A phenylalanine on a helix of the target offers its ring to two binder helices at once, amid a hydrophobic patch bordered by charged side chains. The target is the ribonuclease P protein component from Pigmentibacter, and the design is a 66-residue minibinder. Every structure and binding effect described here comes from prediction, not measurement.

Target sequence: MQNQTNFLIEKIENFSLFFEKARKIKTNYFLFYFQVNNSLIDSSVLKYAIISSKKGVHKRAVKRNKARRRIRHALFSVLKTFDLPSEIALDIVFMANRSVLSVTWEQLLEEISLILQKSLKEKEKGFERK

Starting binder: MTLQERFEGLFKFAKSVPFQSDSPLYKRAMSLGKEIEAMPESEREEKILEFLAVMDEFIAEIISEQ

A model of the two together, with the target as the first chain:
């Protein structure tokens, strides 16, 4: 019944607009920014980005690229079984912490799964505007 | 959204960034944000537009490091 995902996956296009309204959750491995809206199209949509900075992760680019890659691979692994409610647009941004370089694969998967579920529960709180 | 609302959202984002950026764009954005808060709201428009433009550049700088 389900294909790879039951929603569209795209990259975030307007970061300034996103960050104007995004909410934040801090985890041990990354900051998680998110915004939940009604989808503008007939399908649910997840838009994402992953940021890895010199200050937050490492001065060397190879390490920053590894951090992004670990989060990206873990995210897409979680998304294979993640269910996005109908007509929802979920925009997410991960800002990596250096601990992402050493966290176990299993812990990273678990944290991403939990934070995605939490973002959907926060829709009720964000809809109340505070 | 009004310009004031856009300013408030992006300044909140800038203040929440967990790492301190050595970026001149970040430093200028923080300086502009503080200046804007000290101004009467009726006089903020030009400075808010400047802040938004600087933040656009800062965010683009961050994203280009992917």
């Amino acid at each position: 019944m389900q294909n790879q995902t039951n929603f569209l996956i795209e990259k975030i296009e307007n970061f300034s607009l996103f960050f104007e309204k995004a909410r934040k959750i801090k985890t041990n491995y990354f900051l998680f920014y998110f915004q939940v809206n009604n989808s503008l199209i007939d399908s649910s949509v997840l838009k994402y980005a992953i940021i890895s900075s010199k200050k937050g992760v490492h001065k060397r680019a190879v390490k920053r690229n590894k951090a992004r890659r670990r989060i990206r691979h873990a995210l897409f692994s979680v998304l294979k079984t993640f269910d996005l409610p109908s007509e929802i647009a979920l925009d997410i941004v991960f800002m990596a912490n250096r601990s992402v370089l050493s966290v176990t694969w299993e812990q990273l998967l678990e944290e991403i799964s939990l934070i995605l579920q939490k973002s959907l529960k926060e829709k009720e709180k964000g809809f109340e505007r505070k | 959204m009004t310009l004031q609302e856009r300013f408030e959202g992006l300044f909140k984002f800038a203040k929440s960034v967990p790492f301190q950026s050595d970026s001149p764009l970040y430093k200028r954005a923080m300086s502009l944000g503080k200046e804007i808060e000290a101004m009467p709201e009726s006089e903020r428009e030009e400075k808010i537009l400047e802040f938004l433009a600087v933040m656009d550049e800062f965010i683009a700088e961050i994203i280009s490091e992917q």

That phenylalanine is target F19, and binder L10 and F13 in helix 1 and I59 in helix 3 gather around it. The binder also has its own F19. Each candidate is made from, and compared with, the running best, initially the starting binder.

## Candidate 1

Q: What does I59L, in binder helix 3, do?

A: Predicted affinity falls sharply. Binder I59 nestles against target F15, S16 and F19, whereas the leucine version cannot be placed reliably on the target. The two side chains are equal in size but branch differently, so this spot probably selects for shape. I59 stays.

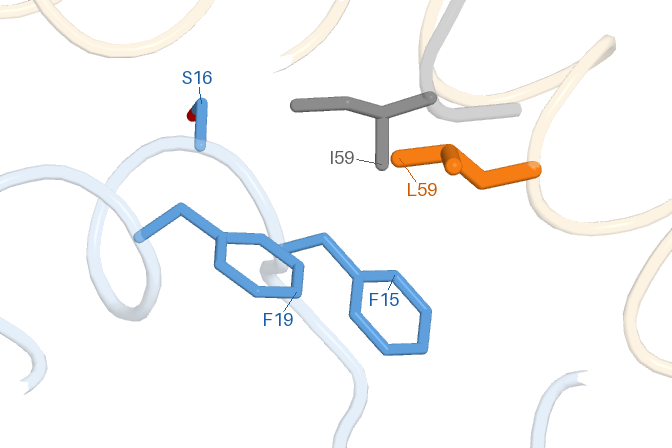
Binder I59L beside target F15, S16 and F19, with the old side chain gray, the new one orange and target residues blue. Each close-up shows one of several predicted models, with close polar atoms joined by dashes; some don't hold up in repeat predictions, and the text doesn't count them.

## Candidate 2

Q: How do R6K and F13Y in helix 1 fare with I63Y and E65M in helix 3?

A: They come out far behind in the prediction and are dropped. In the running best, binder R6 forms a salt bridge with target E20, binder F13 and I63 cover hydrophobic surface, and binder E65 only grazes a target loop. Tyrosines may crowd that surface, but with no dependable complex, no single substitution can be blamed.

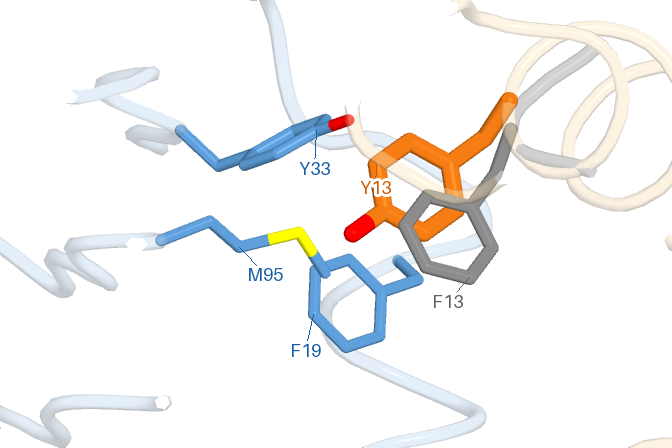
Binder F13Y, laid onto the earlier pose, near target F19, Y33 and M95.

## Candidate 3

Q: What follows from combining L10K, F19E, I59L and E65H in the binder?

A: The set is predicted to weaken binding greatly, and no trustworthy pose emerges. Binder L10 normally rests on target S16, F19 and E20, and binder F19 on target K55, G56 and M95. Charges may suit those positions poorly, though I59L has already caused a large loss alone. Nothing is carried forward.

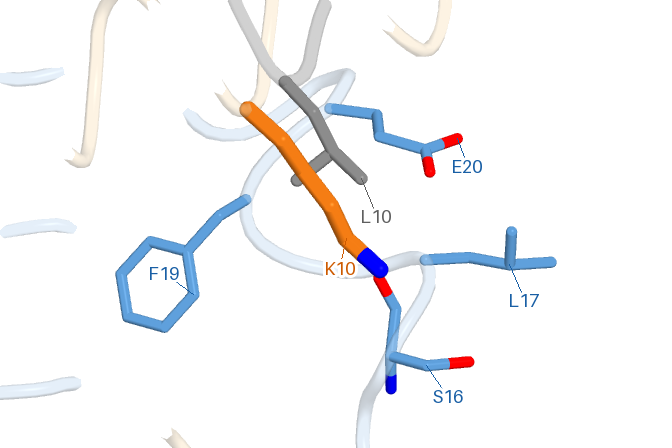
Binder L10K with target S16, L17, F19 and E20.

## Candidate 4

Q: What about L10W and F13W in helix 1, plus I62M and E65Y in helix 3?

A: Predicted affinity falls steeply, so the starting binder remains the running best. Binder L10 and F13 both lean on target F19, and two tryptophans may be too bulky there. Without a reliable structure, that guess cannot be separated from the changes in helix 3.

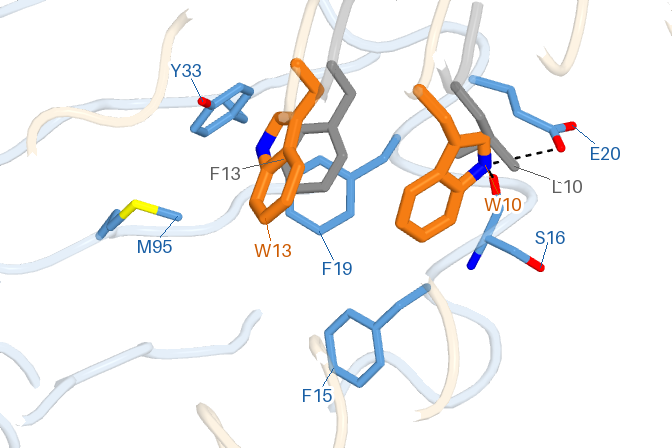
Binder L10W and F13W among target F15, S16, F19, E20, Y33 and M95.

## Candidate 5

Q: What happens with binder F19P, near the end of helix 1?

A: It is predicted to boost binding and becomes the running best. The phenylalanine lies against target K55, G56 and M95, while proline merely brushes K55. However, binder Q20 now meets target K55, and binder E65 hydrogen-bonds to the backbone of target K54 and, through its own backbone, to target R64. Proline restricts the backbone, which may help other residues settle against the target.

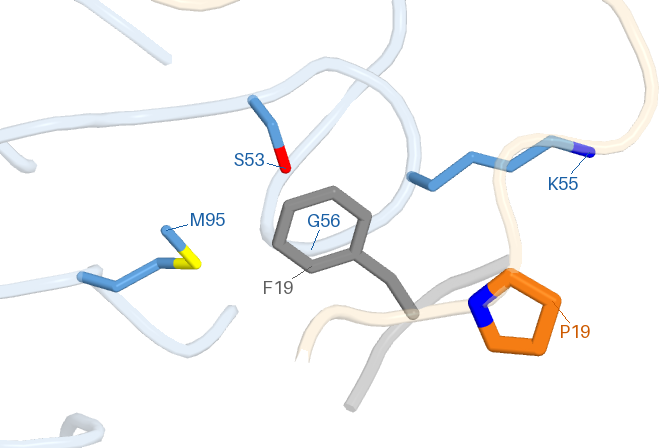
Binder F19P near target S53, K55, G56 and M95.

## Candidate 6

Q: With P19 in place, what does F13I do in binder helix 1?

A: It is predicted to diminish binding severely and is set aside. The ring of binder F13 sits among target F19, Y33 and M95, but the isoleucine version finds no convincing placement. A shorter, branched side chain probably cannot reproduce the fit of a flat ring between aromatic neighbours.

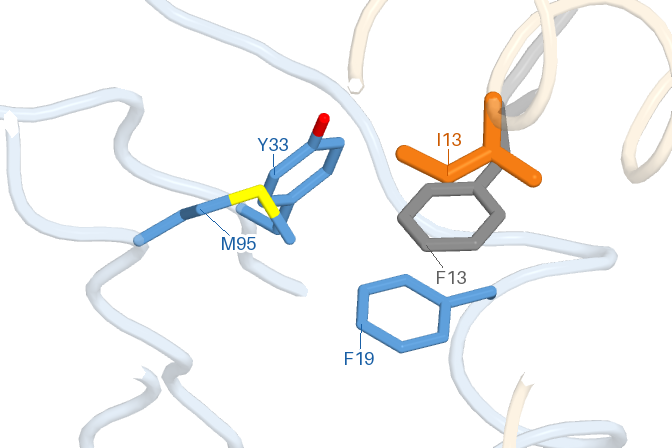
Binder F13I, overlaid on the earlier pose, with target F19, Y33 and M95.

## Candidate 7

Q: How does F13Y fare at the same position?

A: It comes out far behind in the prediction, with no dependable complex. Tyrosine keeps the ring that meets target F19, Y33 and M95 and adds only a hydroxyl, which may lack room or a hydrogen-bond partner. This substitution could also account for the loss in candidate 2. Binder F13 stays.

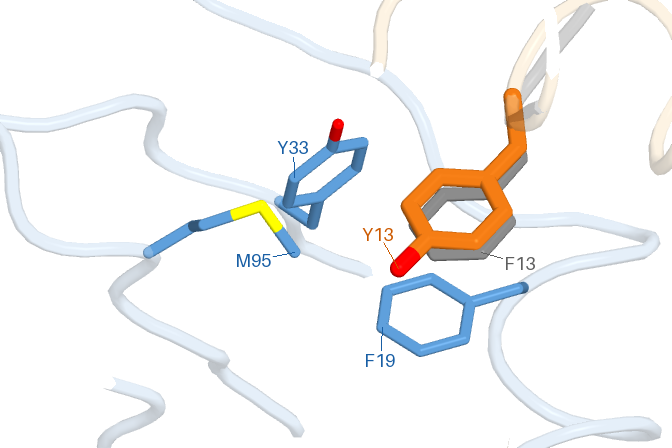
Binder F13Y, superimposed on the earlier pose, beside target F19, Y33 and M95.

## Candidate 8

Q: What is the effect of I62L in binder helix 3?

A: Predicted affinity rises, and L62 joins the running best. By this stage binder I62 only skims target I51 and M95, whereas leucine settles against I51. Branching farther from the backbone probably helps it reach the target strand. The gain comes even though binder E65 loses its packing against target K54.

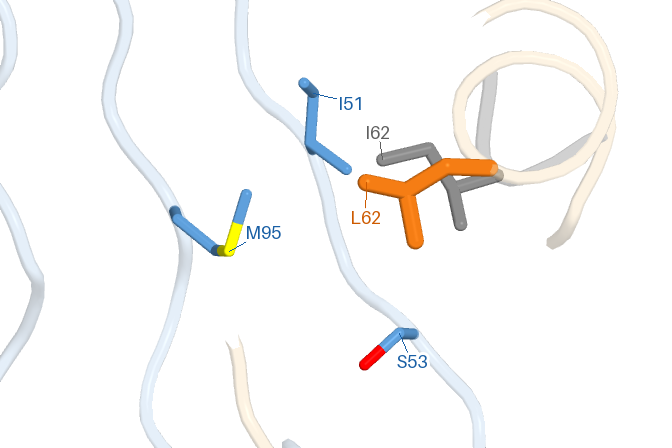
Binder I62L with target I51, S53 and M95.

## Candidate 9

Q: What do L10E in helix 1 and Q66V at the binder's tail do together?

A: The pair is predicted to weaken binding greatly and is dropped. Binder L10 contacts target F19 and E20, and binder Q66 hydrogen-bonds to target R68. Glutamate could be repelled by target E20, and valine has no side-chain hydrogen bond to offer. Either might matter, but the new complex is too uncertain to tell.

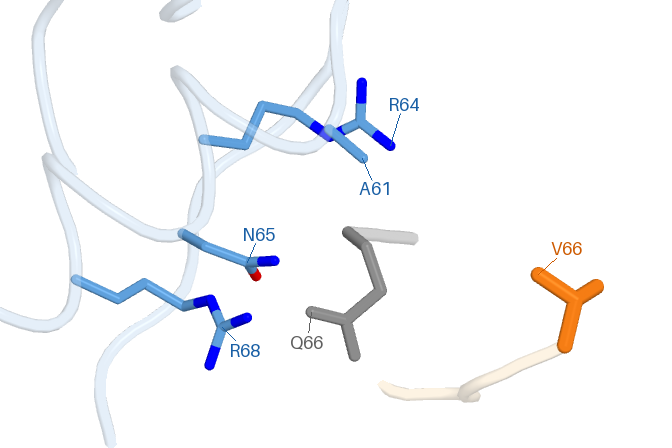
Binder Q66V, laid onto the earlier pose, near target A61, R64, N65 and R68.

## Candidate 10

Q: How does the binder respond to P18A in helix 1 with L52Y in helix 3?

A: Predicted affinity falls a long way, and neither is kept. Binder P18 rests against target K55 and G56, while binder L52 hardly reaches target E20. Lost rigidity or added bulk could be responsible, but there is no reliable pose to distinguish them.

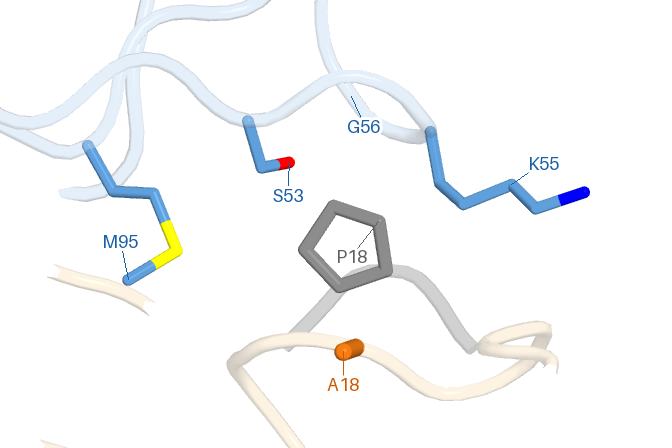
Binder P18A, overlaid on the earlier pose, with target S53, K55, G56 and M95.

## Candidate 11

Q: What comes of I63M and Q66D, near the binder's C terminus?

A: This candidate comes out far behind in the prediction and is discarded. Methionine keeps isoleucine's contacts with target F15 and I51. Aspartate trades glutamine's hydrogen bond to target R68 for a salt bridge with R64, contact with A61 and a backbone hydrogen bond to N65. Binder M1 also gains contact with target E20. These plausible contacts do not explain the loss.

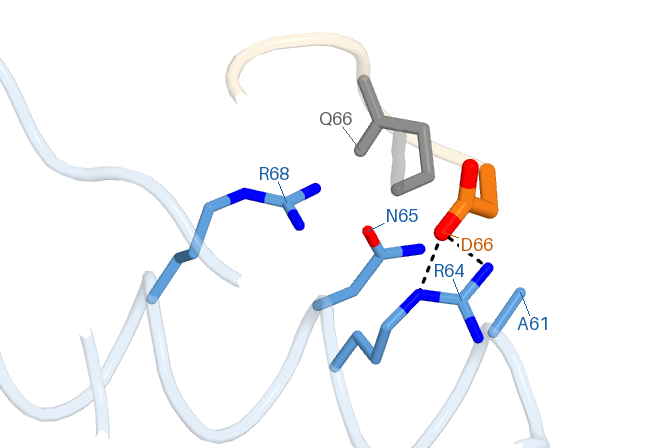
Binder Q66D among target A61, R64, N65 and R68.

## Candidate 12

Q: What about P18E and Q20F, on either side of binder P19?

A: Together they are predicted to strengthen binding, and both are carried forward. Where proline lay against target K55 and G56, binder E18 makes a salt bridge and a backbone hydrogen bond with K55. Binder F20 replaces a glancing glutamine, covers target L31, G56 and M95, and forms a backbone hydrogen bond to target S53.

Binder D22 also reaches target K55, while binder F13 and V17 lose contact with target M95. Charge pairing and hydrophobic burial may both contribute.

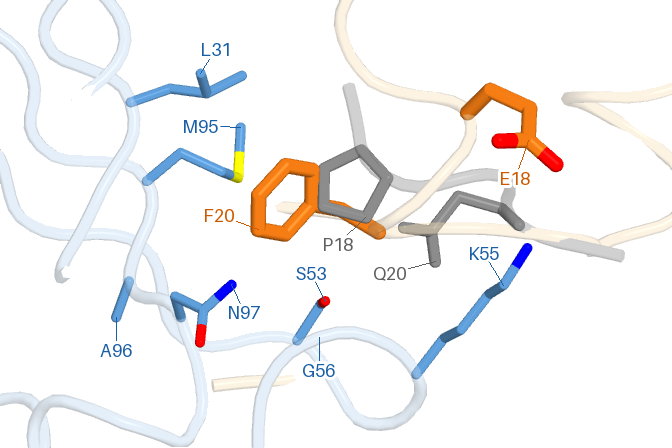
Binder Q20F and P18E, with the old binder laid onto the new pose, near target L31, S53, K55, G56 and M95.

## Candidate 13

Q: What does I63V do in binder helix 3?

A: Predicted affinity is about unchanged, so the running best keeps I63. Valine, one carbon smaller, holds on to target F15 but no longer reaches target I51. That contact seems dispensable here, perhaps because binder L62 also covers I51.

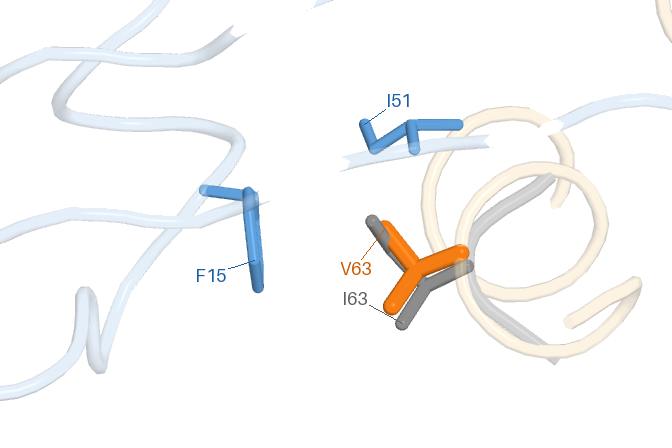
Binder I63V beside target F15 and I51.

## Candidate 14

Q: How do S23T in a binder loop, Y26R in helix 2, and I63V and E65Y in helix 3 fare?

A: They come out ahead in the prediction, and all enter the running best. Binder positions 23 and 26 make no lasting target contact before or after, and V63 again keeps only target F15. Binder E65 lay along target S53 and K54, with hydrogen bonds to K54 and R64. Y65 spreads across target S52, S53, K54 and R64, and its backbone hydrogen-bonds to the S52 backbone and to R68.

Elsewhere, binder V17 regains target M95, binder F20 exchanges target G56 for A96 and N97, and binder Q66 leaves target R68. The tyrosine is a plausible contributor, but it is never tested alone.

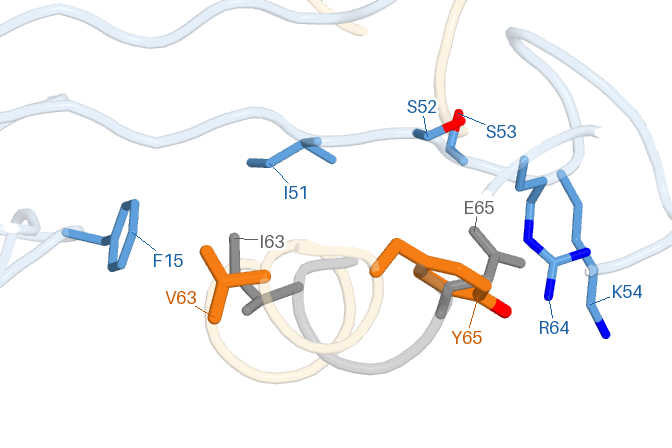
Binder E65Y and I63V with target F15, I51, S52, S53, K54 and R64.

## Candidate 15

Q: What happens with R6L and F20L, at opposite ends of binder helix 1?

A: They are predicted to diminish binding sharply and are dropped. Leucine cannot make the salt bridge from binder R6 to target E20, and it may cover target L31, M95, A96 and N97 less well than binder F20 does. No credible complex emerges, and the two effects remain entangled.

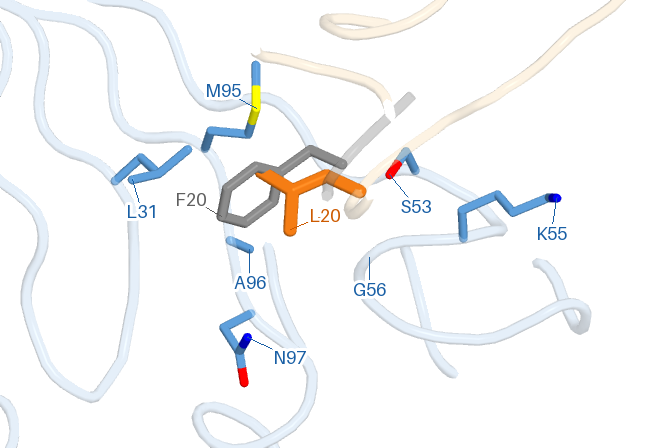
Binder F20L near target L31, S53, M95, A96 and N97.

## Candidate 16

Q: What does binder F20M do alone?

A: Predicted affinity stays roughly level, and F20 is retained. Methionine reaches the same target residues, L31, M95, A96 and N97, and preserves the backbone hydrogen bond to S53. Binder F13 also regains target M95. Hydrophobic reach therefore seems to matter more than aromaticity at binder position 20.

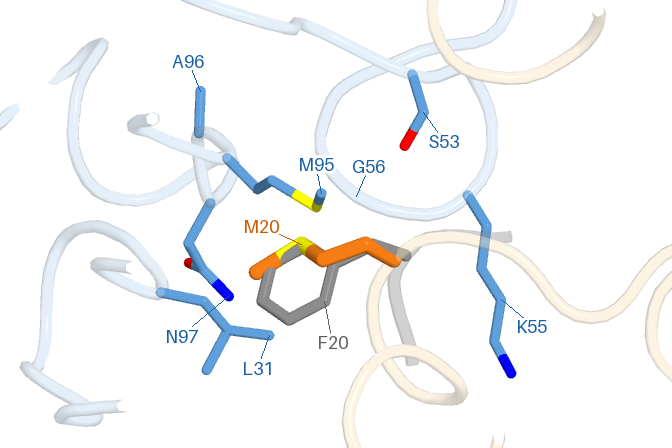
Binder F20M near target L31, S53, M95, A96 and N97.

## Candidate 17

Q: What is the effect of E18N in binder helix 1?

A: Predicted affinity falls, so E18 stays. Asparagine keeps the backbone hydrogen bond to target K55 but, being neutral, loses the salt bridge. This suggests that the negative charge itself is useful beside that lysine.

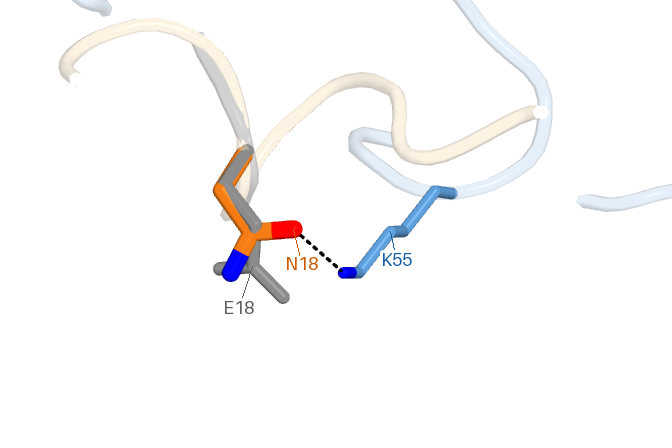
Binder E18N beside target K55.

## The resulting design

The overall best is candidate 14, which comes out far ahead of the starting binder in the prediction and has a confidently modelled interface. It carries P18E, F19P, Q20F, S23T, Y26R, I62L, I63V and E65Y.

Final binder: MTLQERFEGLFKFAKSVEPFSDTPLRKRAMSLGKEIEAMPESEREEKILEFLAVMDEFIAELVSYQ

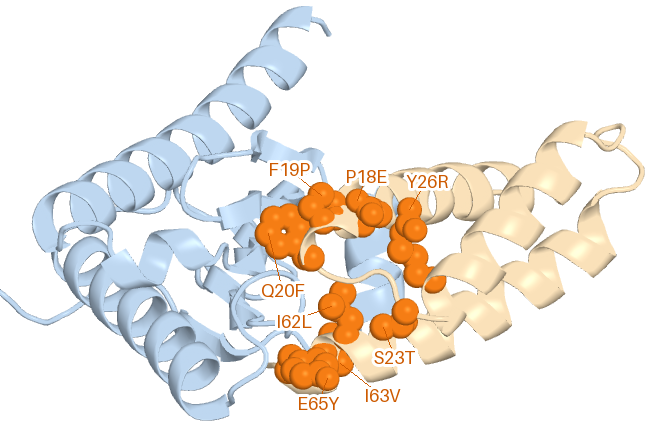
The whole final complex, with the target pale blue, the binder pale orange and side chains that differ from the start as orange spheres.

## What this target wants

The predictions favor a closely fitted hydrophobic core around target F15 and F19, with phenylalanine at binder position 13 and isoleucine at 59. Leucine at binder 62 suits target I51, while 63 accepts isoleucine or valine. Binder L10 and the salt bridge from binder R6 to target E20 look worth keeping, although neither is changed in isolation.

Along the target loop from S52 to G56, the predictions favor glutamate at binder 18 to pair with target K55, proline at 19, and phenylalanine or methionine at 20 to cover target L31 and M95. Tyrosine at binder 65 also fits this loop, though its support comes from a combined change.

The clearest things to avoid are leucine at binder 59, isoleucine or tyrosine at 13, and loss of the charge at 18. With less certainty, the predictions also argue against charged or very bulky side chains at binder 10.